# Side-chain replacements in a nanobody against an MmcQ/YjbR family protein

The target is an MmcQ/YjbR family DNA-binding protein from Alphaproteobacteria.

Target sequence: MTRTDLIALYEAAIAASGKYPRKGKANPYTSANGHMFSQINKDDQLGIRLPKARQQDLLDSHGAGPFKSYGATMRDYVCLTEEMLGDPALITALLDEGFAFVSAMPPGGKK

Starting nanobody, numbered sequentially along the chain: QVQLVESGGGLVQAGGSLRLSCAASGSIDNVTLMGWYRQAPGKERELVAAITESGLPLYADSVKGRFTISRDNAKNTVYLQMNSLKPEDTAVYYCNFAARYDTDDDDYSAAYWGKGTPVTVSS

Structure prediction before any mutation:
Amino acid sequence: MTRTDLIALYEAAIAASGKYPRKGKANPYTSANGHMFSQINKDDQLGIRLPKARQQDLLDSHGAGPFKSYGATMRDYVCLTEEMLGDPALITALLDEGFAFVSAMPPGGKK
Amino acid sequence: QVQLVESGGGLVQAGGSLRLSCAASGSIDNVTLMGWYRQAPGKERELVAAITESGLPLYADSVKGRFTISRDNAKNTVYLQMNSLKPEDTAVYYCNFAARYDTDDDDYSAAYWGKGTPVTVSS
Repeated sequence: MTRTDLIALYEAAIAASGKYPRKGKANPYTSANGHMFSQINKDDQLGIRLPKARQQDLLDSHGAGPFKSYGATMRDYVCLTEEMLGDPALITALLDEGFAFVSAMPPGGKK
Repeated sequence: QVQLVESGGGLVQAGGSLRLSCAASGSIDNVTLMGWYRQAPGKERELVAAITESGLPLYADSVKGRFTISRDNAKNTVYLQMNSLKPEDTAVYYCNFAARYDTDDDDYSAAYWGKGTPVTVSS
């Protein structure tokens, strides 16, 4: 899918949840509690920050692997596959899980 | 202030067809995604279909091959052709638009919702 379509699906999933704002410009992302938990990188991939058990589950069930941004593998991020992106309900569910994951952390974004 | 207005719902026998349409009561710029959700009594609202500005359609597994989404970008109107209807398709169907707004800081998206149109599929 094109970058334009990917951003549209991402924004719609964020708006459908209503729990966190879409941020950024050309490279949209979400954050909560001072921690980023999802982003679209320059390579037109969607990454969501999830607990380790969920990372393993999605690797096993969908082949979803590590996510890179600016050439670096992002800690705790899962790169959503094309199959996963074809399921808008799954995108919203995973965004909500990422939101819950970072919301349980100590507040960040101060340094 | 801007509302989405659905039409085309109603009562139909199983195996029948309905065509839903939805348009805005006013002007909405930069509608990046149009879609349909449904909610049956006692159940959570679920996505039925969505279509991007480029015309890429997405469907819930339960409706693939039976439902067809389309959009008219010039009229800011979305359609849902529902064929081979089943009693399980009985729900209130809600139109949804996602629109992007550029700002000086962050861009953001806003969701617009219709009031819903009831669809009842009798056996």

All structures and binding changes described here are computational predictions, not experimental observations.

1. The first variant replaces D with E at position 107, in CDR3 of the binder. In the starting design, which serves as the baseline, D107 rests against target K25, forms a salt bridge with it, and shares a backbone hydrogen bond with target G24. The variant is predicted to bind far more loosely and is set aside. The model finds no reliable placement for it. Since E preserves the charge, the likely difficulty is its extra methylene group, which changes the reach of the carboxylate.

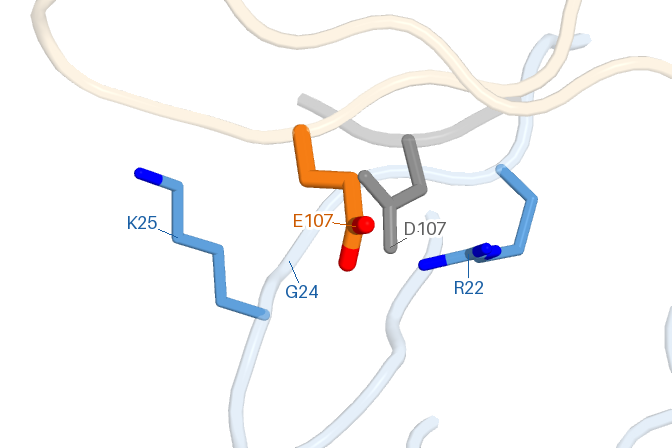
D to E at position 107 near target R22, G24 and K25, with the old side chain in gray, the new one in orange and target residues in blue. Only one of the repeated predictions is pictured each time, with dashes for its possible hydrogen bonds; the text counts only contacts that most of the models share.

2. In CDR1, T is replaced by R at position 32, where T32 lies against A8 on a target helix. With R in place, predicted binding falls sharply, and the baseline stands. No dependable complex emerges. A long, charged side chain may be hard to accommodate where a compact one meets the helix.

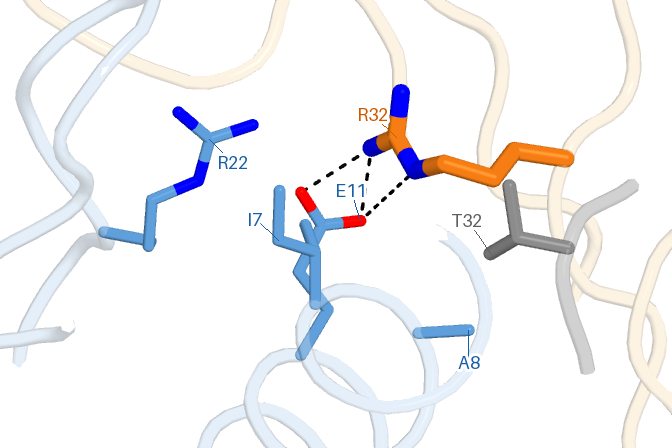
T to R at position 32, with target I7, A8, E11 and R22.

3. Two CDR3 replacements come together: T to L at position 103 and D to Y at position 106. Binder T103 makes a backbone hydrogen bond to target K25, while D106 lies against target K23 and hydrogen-bonds to the backbone of G24. The prediction is that the pair greatly weakens binding, so neither is kept. The binding geometry is uncertain. Larger, more hydrophobic groups may suit this lysine-rich target loop poorly, but their separate effects are unknown.

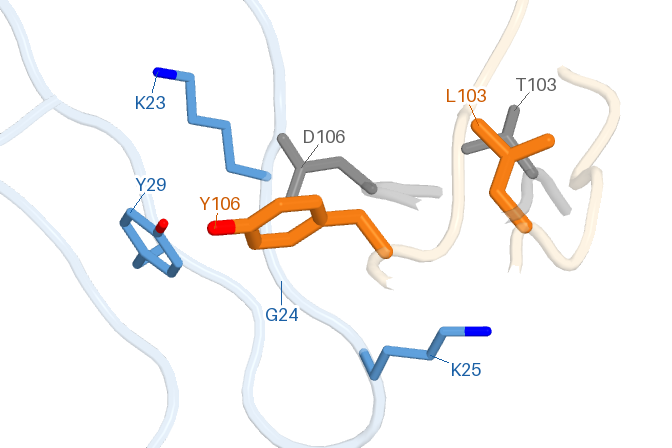
T to L at position 103 and D to Y at position 106, with target K23, G24, K25 and Y29.

4. In CDR2, L becomes Y at position 56 and L becomes I at position 58. Binder L56 touches target M1 and D5, and L58 touches target L9, G86 and P88. The model suggests that the pair makes the binder more potent at binding, and this variant becomes the baseline. Both new residues keep the same partners. An aromatic ring and a β-branched side chain may fit these surfaces more closely, although neither replacement can be credited alone.

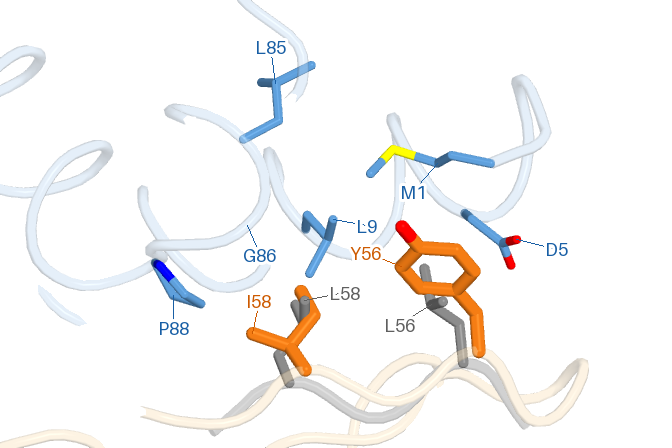
L to Y at position 56 and L to I at position 58, with target M1, D5, L9, G86 and P88.

5. The next replacement is T to S at position 32, removing a methyl group from the binder residue that meets target A8. This is predicted to be an affinity-reducing change and is not retained. The model cannot place the variant with confidence. Because the hydroxyl remains, the loss suggests a role for the methyl group, in packing or in shaping CDR1.

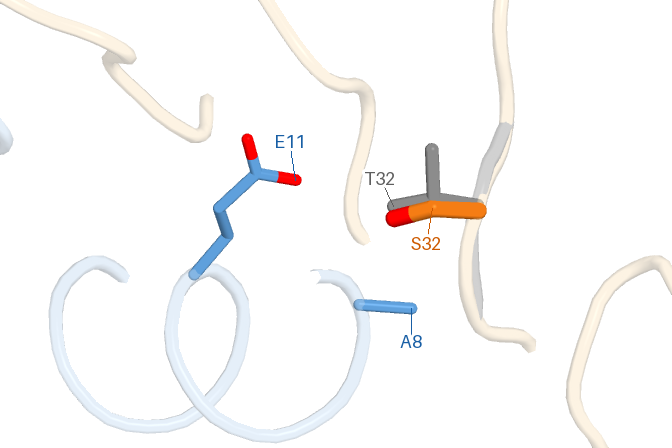
T to S at position 32, overlaid on the earlier design's pose, with target A8 and E11.

6. This variant combines T to Y at position 32 with I to V at position 58. In the baseline, T32 contacts target A8, and I58 contacts target L9, G86 and P88. The variant is expected to bind more loosely, and the baseline is unchanged. V58 keeps its partners, and Y32 reaches target A8, E11 and A12. However, binder L33 leaves A12, and binder T103 and D106 lose their hydrogen bonds to the target loop. Binder D107 gains a backbone hydrogen bond with target R22 but approaches the like charge of E11. The disturbance of CDR3 probably outweighs the added contacts, whichever replacement causes it.

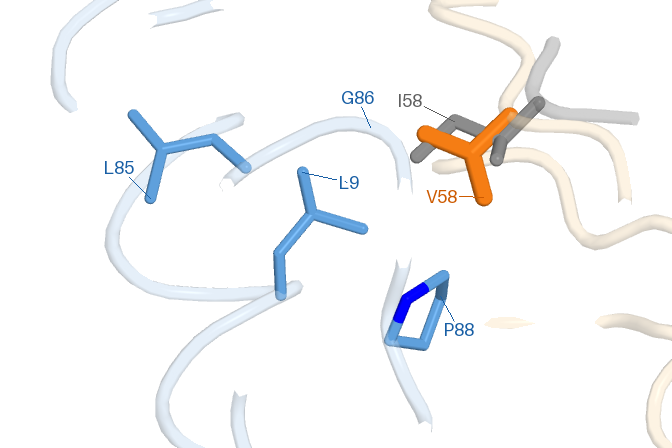
I to V at position 58, with target L9, L85, G86 and P88.

7. In CDR3, R is replaced by L at position 100. Binder R100 lies against target E11 and forms a salt bridge with it, while also sitting near the positive charge of target R22. With L in place, modelled binding falls, and R is retained. No reliable binding geometry is found. The attraction to E11 appears to be worth more than any relief from repulsion by R22.

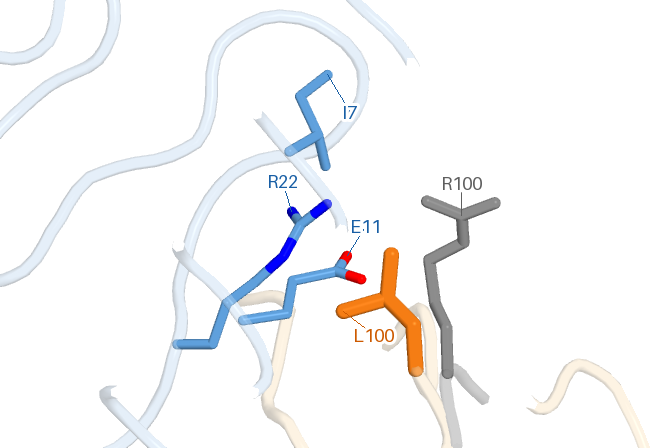
R to L at position 100, overlaid on the earlier design's pose, with target I7, E11 and R22.

8. D to R at position 106 reverses the charge of the binder residue that contacts target K23 and the backbone of G24. The model predicts that this greatly weakens binding, and the variant is dropped. Its position on the target is unresolved. R is much longer than D, cannot accept hydrogen bonds as a carboxylate does, and would probably be repelled by target R22, K23 and K25.

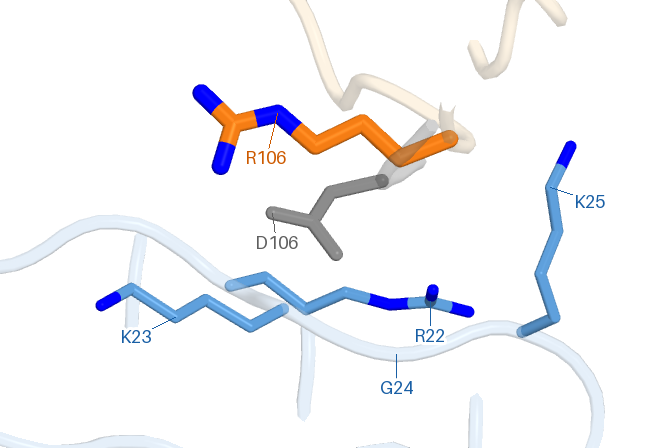
D to R at position 106, with target R22, K23, G24 and K25.

9. Here I becomes K at position 58 and R becomes N at position 100. Binder I58 sits against target L9, G86 and P88, and R100 pairs with target E11. The combination is expected to leave the binder far less potent at binding than the baseline, so both replacements are discarded. The model settles on no convincing complex. Placing a charge on a nonpolar patch and removing a salt bridge are both plausible causes.

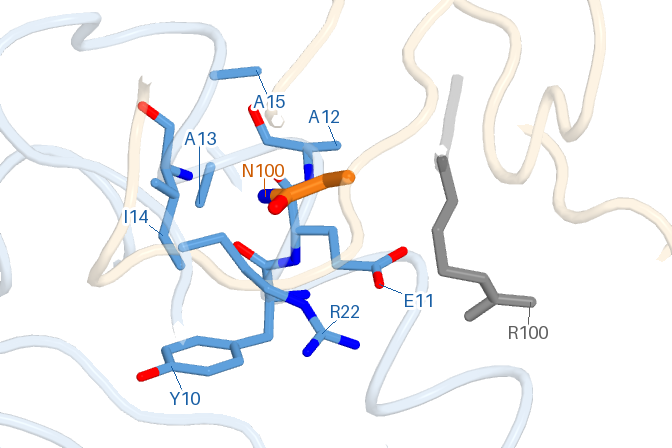
R to N at position 100, overlaid on the earlier design's pose, with target residues including E11, A12 and R22.

10. In CDR1, D is replaced by F at position 29. Binder D29 has no persistent contact with the target. The replacement is predicted to be affinity-enhancing and joins the baseline. F29 has no persistent target contact either, so the contacts do not explain the gain. An indirect effect on loop shape or overall charge is possible.

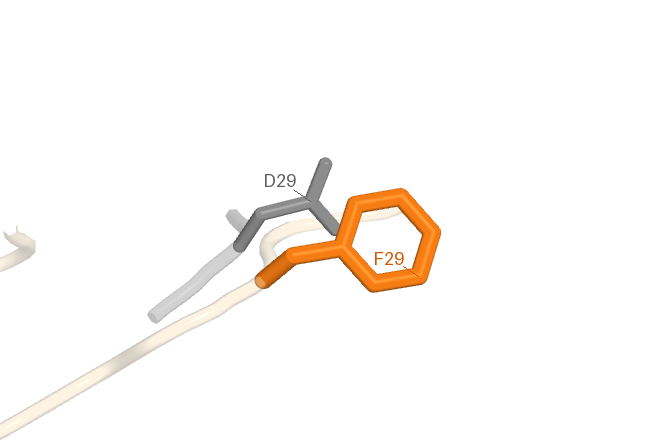
D to F at position 29, with no target residue near enough to be drawn.

11. This variant pairs T to S at position 32 with D to E at position 107. Binder T32 touches target A8. In the current baseline, D107 touches target R22 and K25, with a salt bridge to K25 and a backbone hydrogen bond to G24. The variant is predicted to bind more loosely and is not carried forward. E107 keeps the G24 bond but moves its salt bridge to R22, and S32 has no lasting contact. The whole binder shifts: its framework residue Y37 meets target A12, A15 and A16, while L33 leaves target L9 and T52 loses its hydrogen bond to target D5. The new contacts apparently fail to make up for those lost.

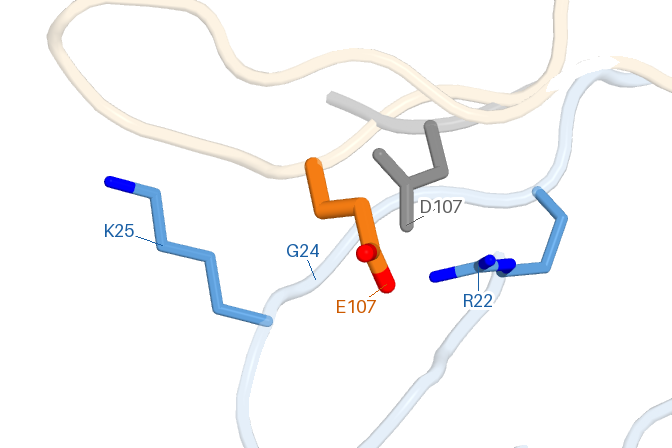
D to E at position 107, with target R22, G24 and K25.

12. In CDR3, A is replaced by I at position 98, where the binder's methyl side chain meets A12 on the target helix. With I in place, predicted binding rises, and the variant becomes the baseline. I98 still contacts A12, although binder L33 loses target L9 and A12, and binder S109 loses target E11. A small target residue leaves room for a larger hydrophobic partner, and I98 may fill that room well enough to offset the losses.

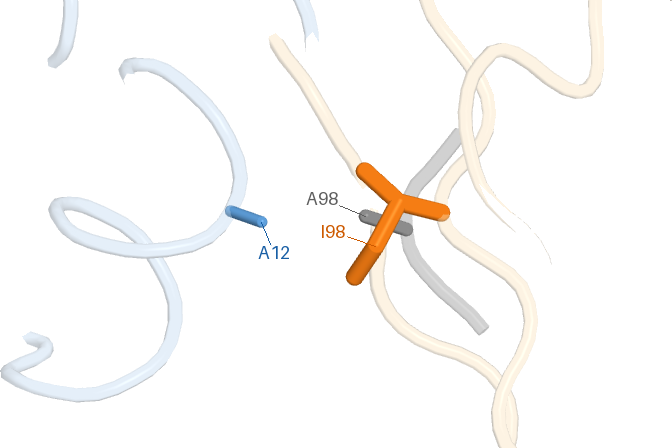
A to I at position 98, with target A12.

13. D to E at position 107 is now made alone on the baseline containing I98. Binder D107 holds target G24 by a backbone hydrogen bond and K25 by packing and a salt bridge. The prediction is that E weakens binding greatly, so D stays. E107 loses those contacts, pairs with target R22 instead, and comes close to the negative charge of target E11. The longer side chain seems to gain one salt bridge at the expense of a better fit to the loop.

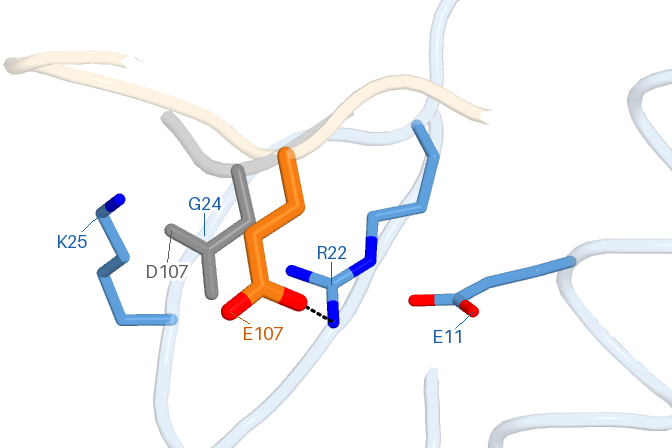
D to E at position 107, with target E11, R22, G24 and K25.

14. In CDR2, S is replaced by T at position 54. Binder S54 hydrogen-bonds to target D5. The computation suggests that T makes the binder more potent at binding, and it enters the baseline. T54 preserves the hydrogen bond and also nestles against target T4 and D5, while the neighbouring binder residue E53 gains contact with T4. The added methyl group probably improves packing without costing the hydroxyl its partner.

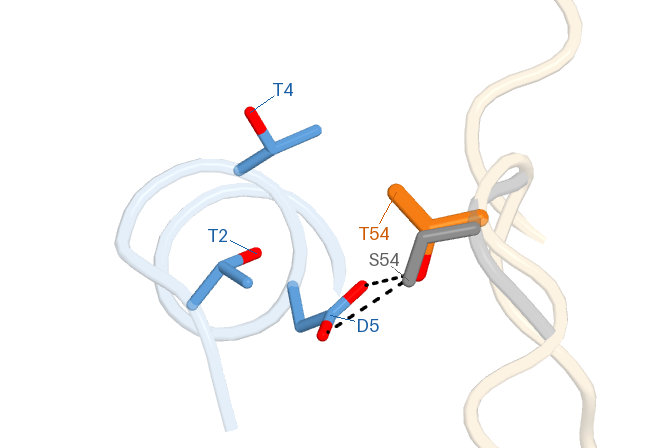
S to T at position 54, with target T2, T4 and D5.

15. T to S at position 32 is made on this baseline, in which T32 only grazes target A8 and E11. It is predicted to be a strongly affinity-reducing change, and T is kept. S32 grazes the same residues, so direct contacts do not account for the loss. The β-branched T may instead help to hold CDR1 in shape.

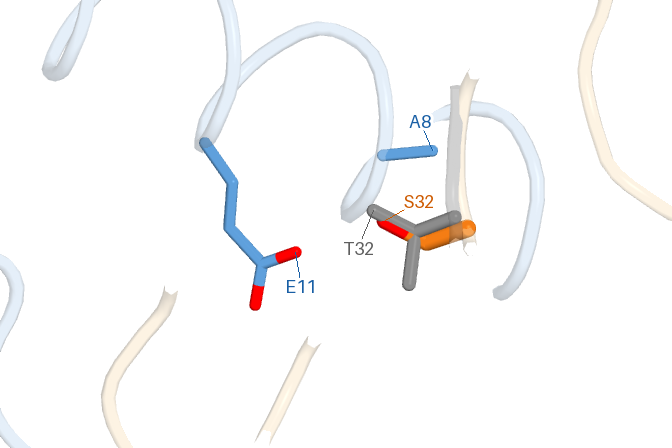
T to S at position 32, with target A8 and E11.

16. D to E at position 106 lengthens the binder side chain that touches target K23 and hydrogen-bonds to the backbone of G24. This variant is expected to bind more loosely, and the baseline stands. E106 retains both interactions, leaving no obvious cause among the contacts. Its greater flexibility may make the same interactions more costly to form.

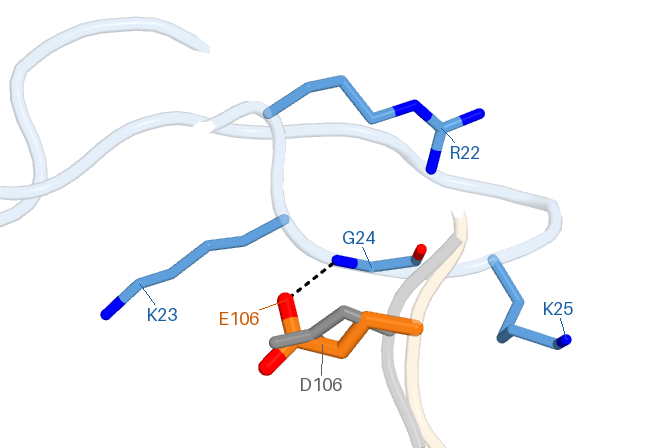
D to E at position 106, with target R22, K23, G24 and K25.

17. D to E at position 107 is made on the baseline containing T54. Here D107 forms salt bridges with both target R22 and K25, lies against K25, and shares a backbone hydrogen bond with G24. With E in place, computed binding falls steeply, and the replacement is not kept. E107 touches R22 and K25 but retains only the R22 salt bridge, loses the G24 bond, and approaches the like-charged target E11. The shorter D appears better able to engage both positive residues while avoiding E11.

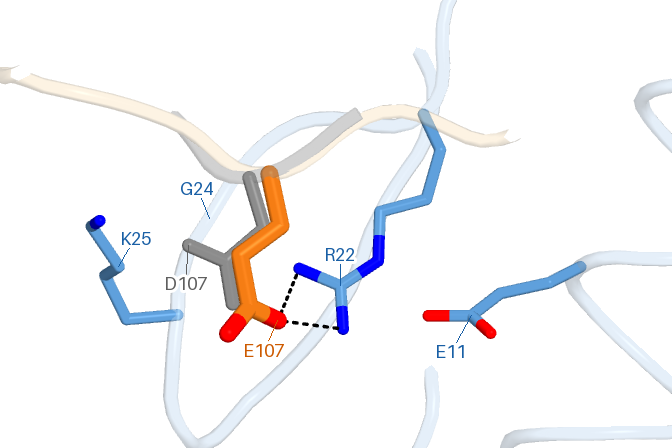
D to E at position 107, with target E11, R22, G24 and K25.

18. In CDR2, T is replaced by N at position 52. Binder T52 rests against target D5 and hydrogen-bonds to it. The model predicts that N greatly weakens binding, and the baseline is retained. N52 still hydrogen-bonds to D5 but leans on target A8, and the binder changes position. Binder L33 gains target A8, E11 and A12, whereas binder E53 and T54 lose target T4, and T54 loses its bond to D5. The longer amide probably reaches D5 only by displacing the rest of CDR2.

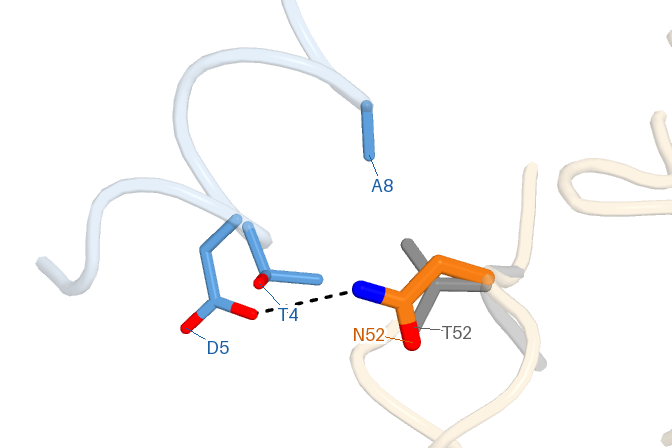
T to N at position 52, with the old binder overlaid on the new pose and target T4, D5 and A8 shown.

19. R to L at position 100 is made on the same baseline, where R100 packs and forms a salt bridge with target E11, close to target R22. L is expected to render the binder far less potent at binding, so R remains. L100 loses E11 and only brushes R22. The binder shifts, bringing its L33 onto target E11 and A12 and its Y37 into a hydrogen bond with the A12 backbone. Meanwhile, binder T52 and E53 lose target D5 and T4, respectively. The R100 salt bridge thus seems to help fix the placement of the whole binder.

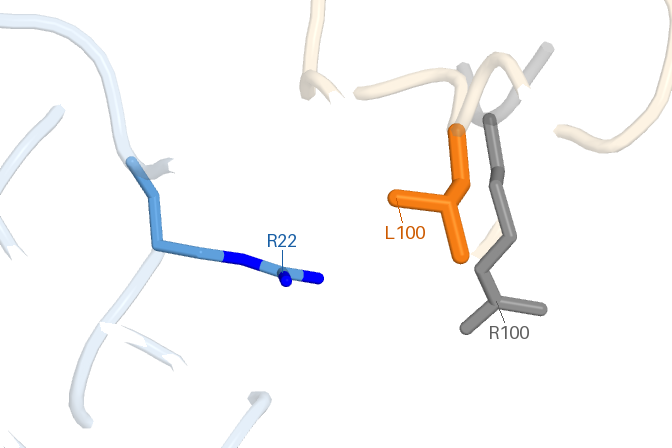
R to L at position 100, with the old binder overlaid on the new pose and target R22 shown.

The best design overall is variant 14. It carries D to F at position 29, S to T at position 54, L to Y at position 56, L to I at position 58 and A to I at position 98. It is predicted to bind far more tightly than the starting design, and its interface is modelled with confidence.

Final sequence: QVQLVESGGGLVQAGGSLRLSCAASGSIFNVTLMGWYRQAPGKERELVAAITETGYPIYADSVKGRFTISRDNAKNTVYLQMNSLKPEDTAVYYCNFIARYDTDDDDYSAAYWGKGTPVTVSS

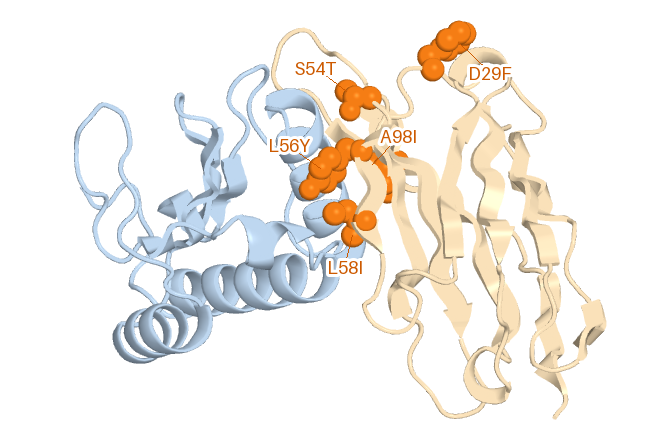
The whole final complex, with the target in pale blue, the binder in pale orange and the side chains that differ from the start as orange spheres.

Against this target, the predictions favor a binder that keeps its charged CDR3 contacts and refines the packing around them. Binder position 100 prefers R, which pairs with target E11. The positively charged target loop from R22 to K25 is best met by the short acidic side chains of D106 and D107, alongside the backbone hydrogen bond from T103.

On the target helix, T4 and D5 are best served by T at binder positions 52 and 54, each offering a hydroxyl to D5 and a compact surface for packing. Target A12 favors the hydrophobic I over A at binder position 98. Binder Y56, against target M1 and D5, and I58, against target L9 and G86, are favored as a pair, while framework L47 covers target P88. In CDR1, the predictions prefer T at position 32 and F at position 29, although neither preference is explained by direct contact.

The changes to avoid, according to the predictions, are lengthening either CDR3 aspartate at 106 or 107, reversing the charge at 106, removing the charge at 100, placing N at 52, and making position 32 either smaller or much larger. Keeping the same charge or hydrogen-bonding ability is not enough here, because the predicted fit also depends on side-chain length and branching.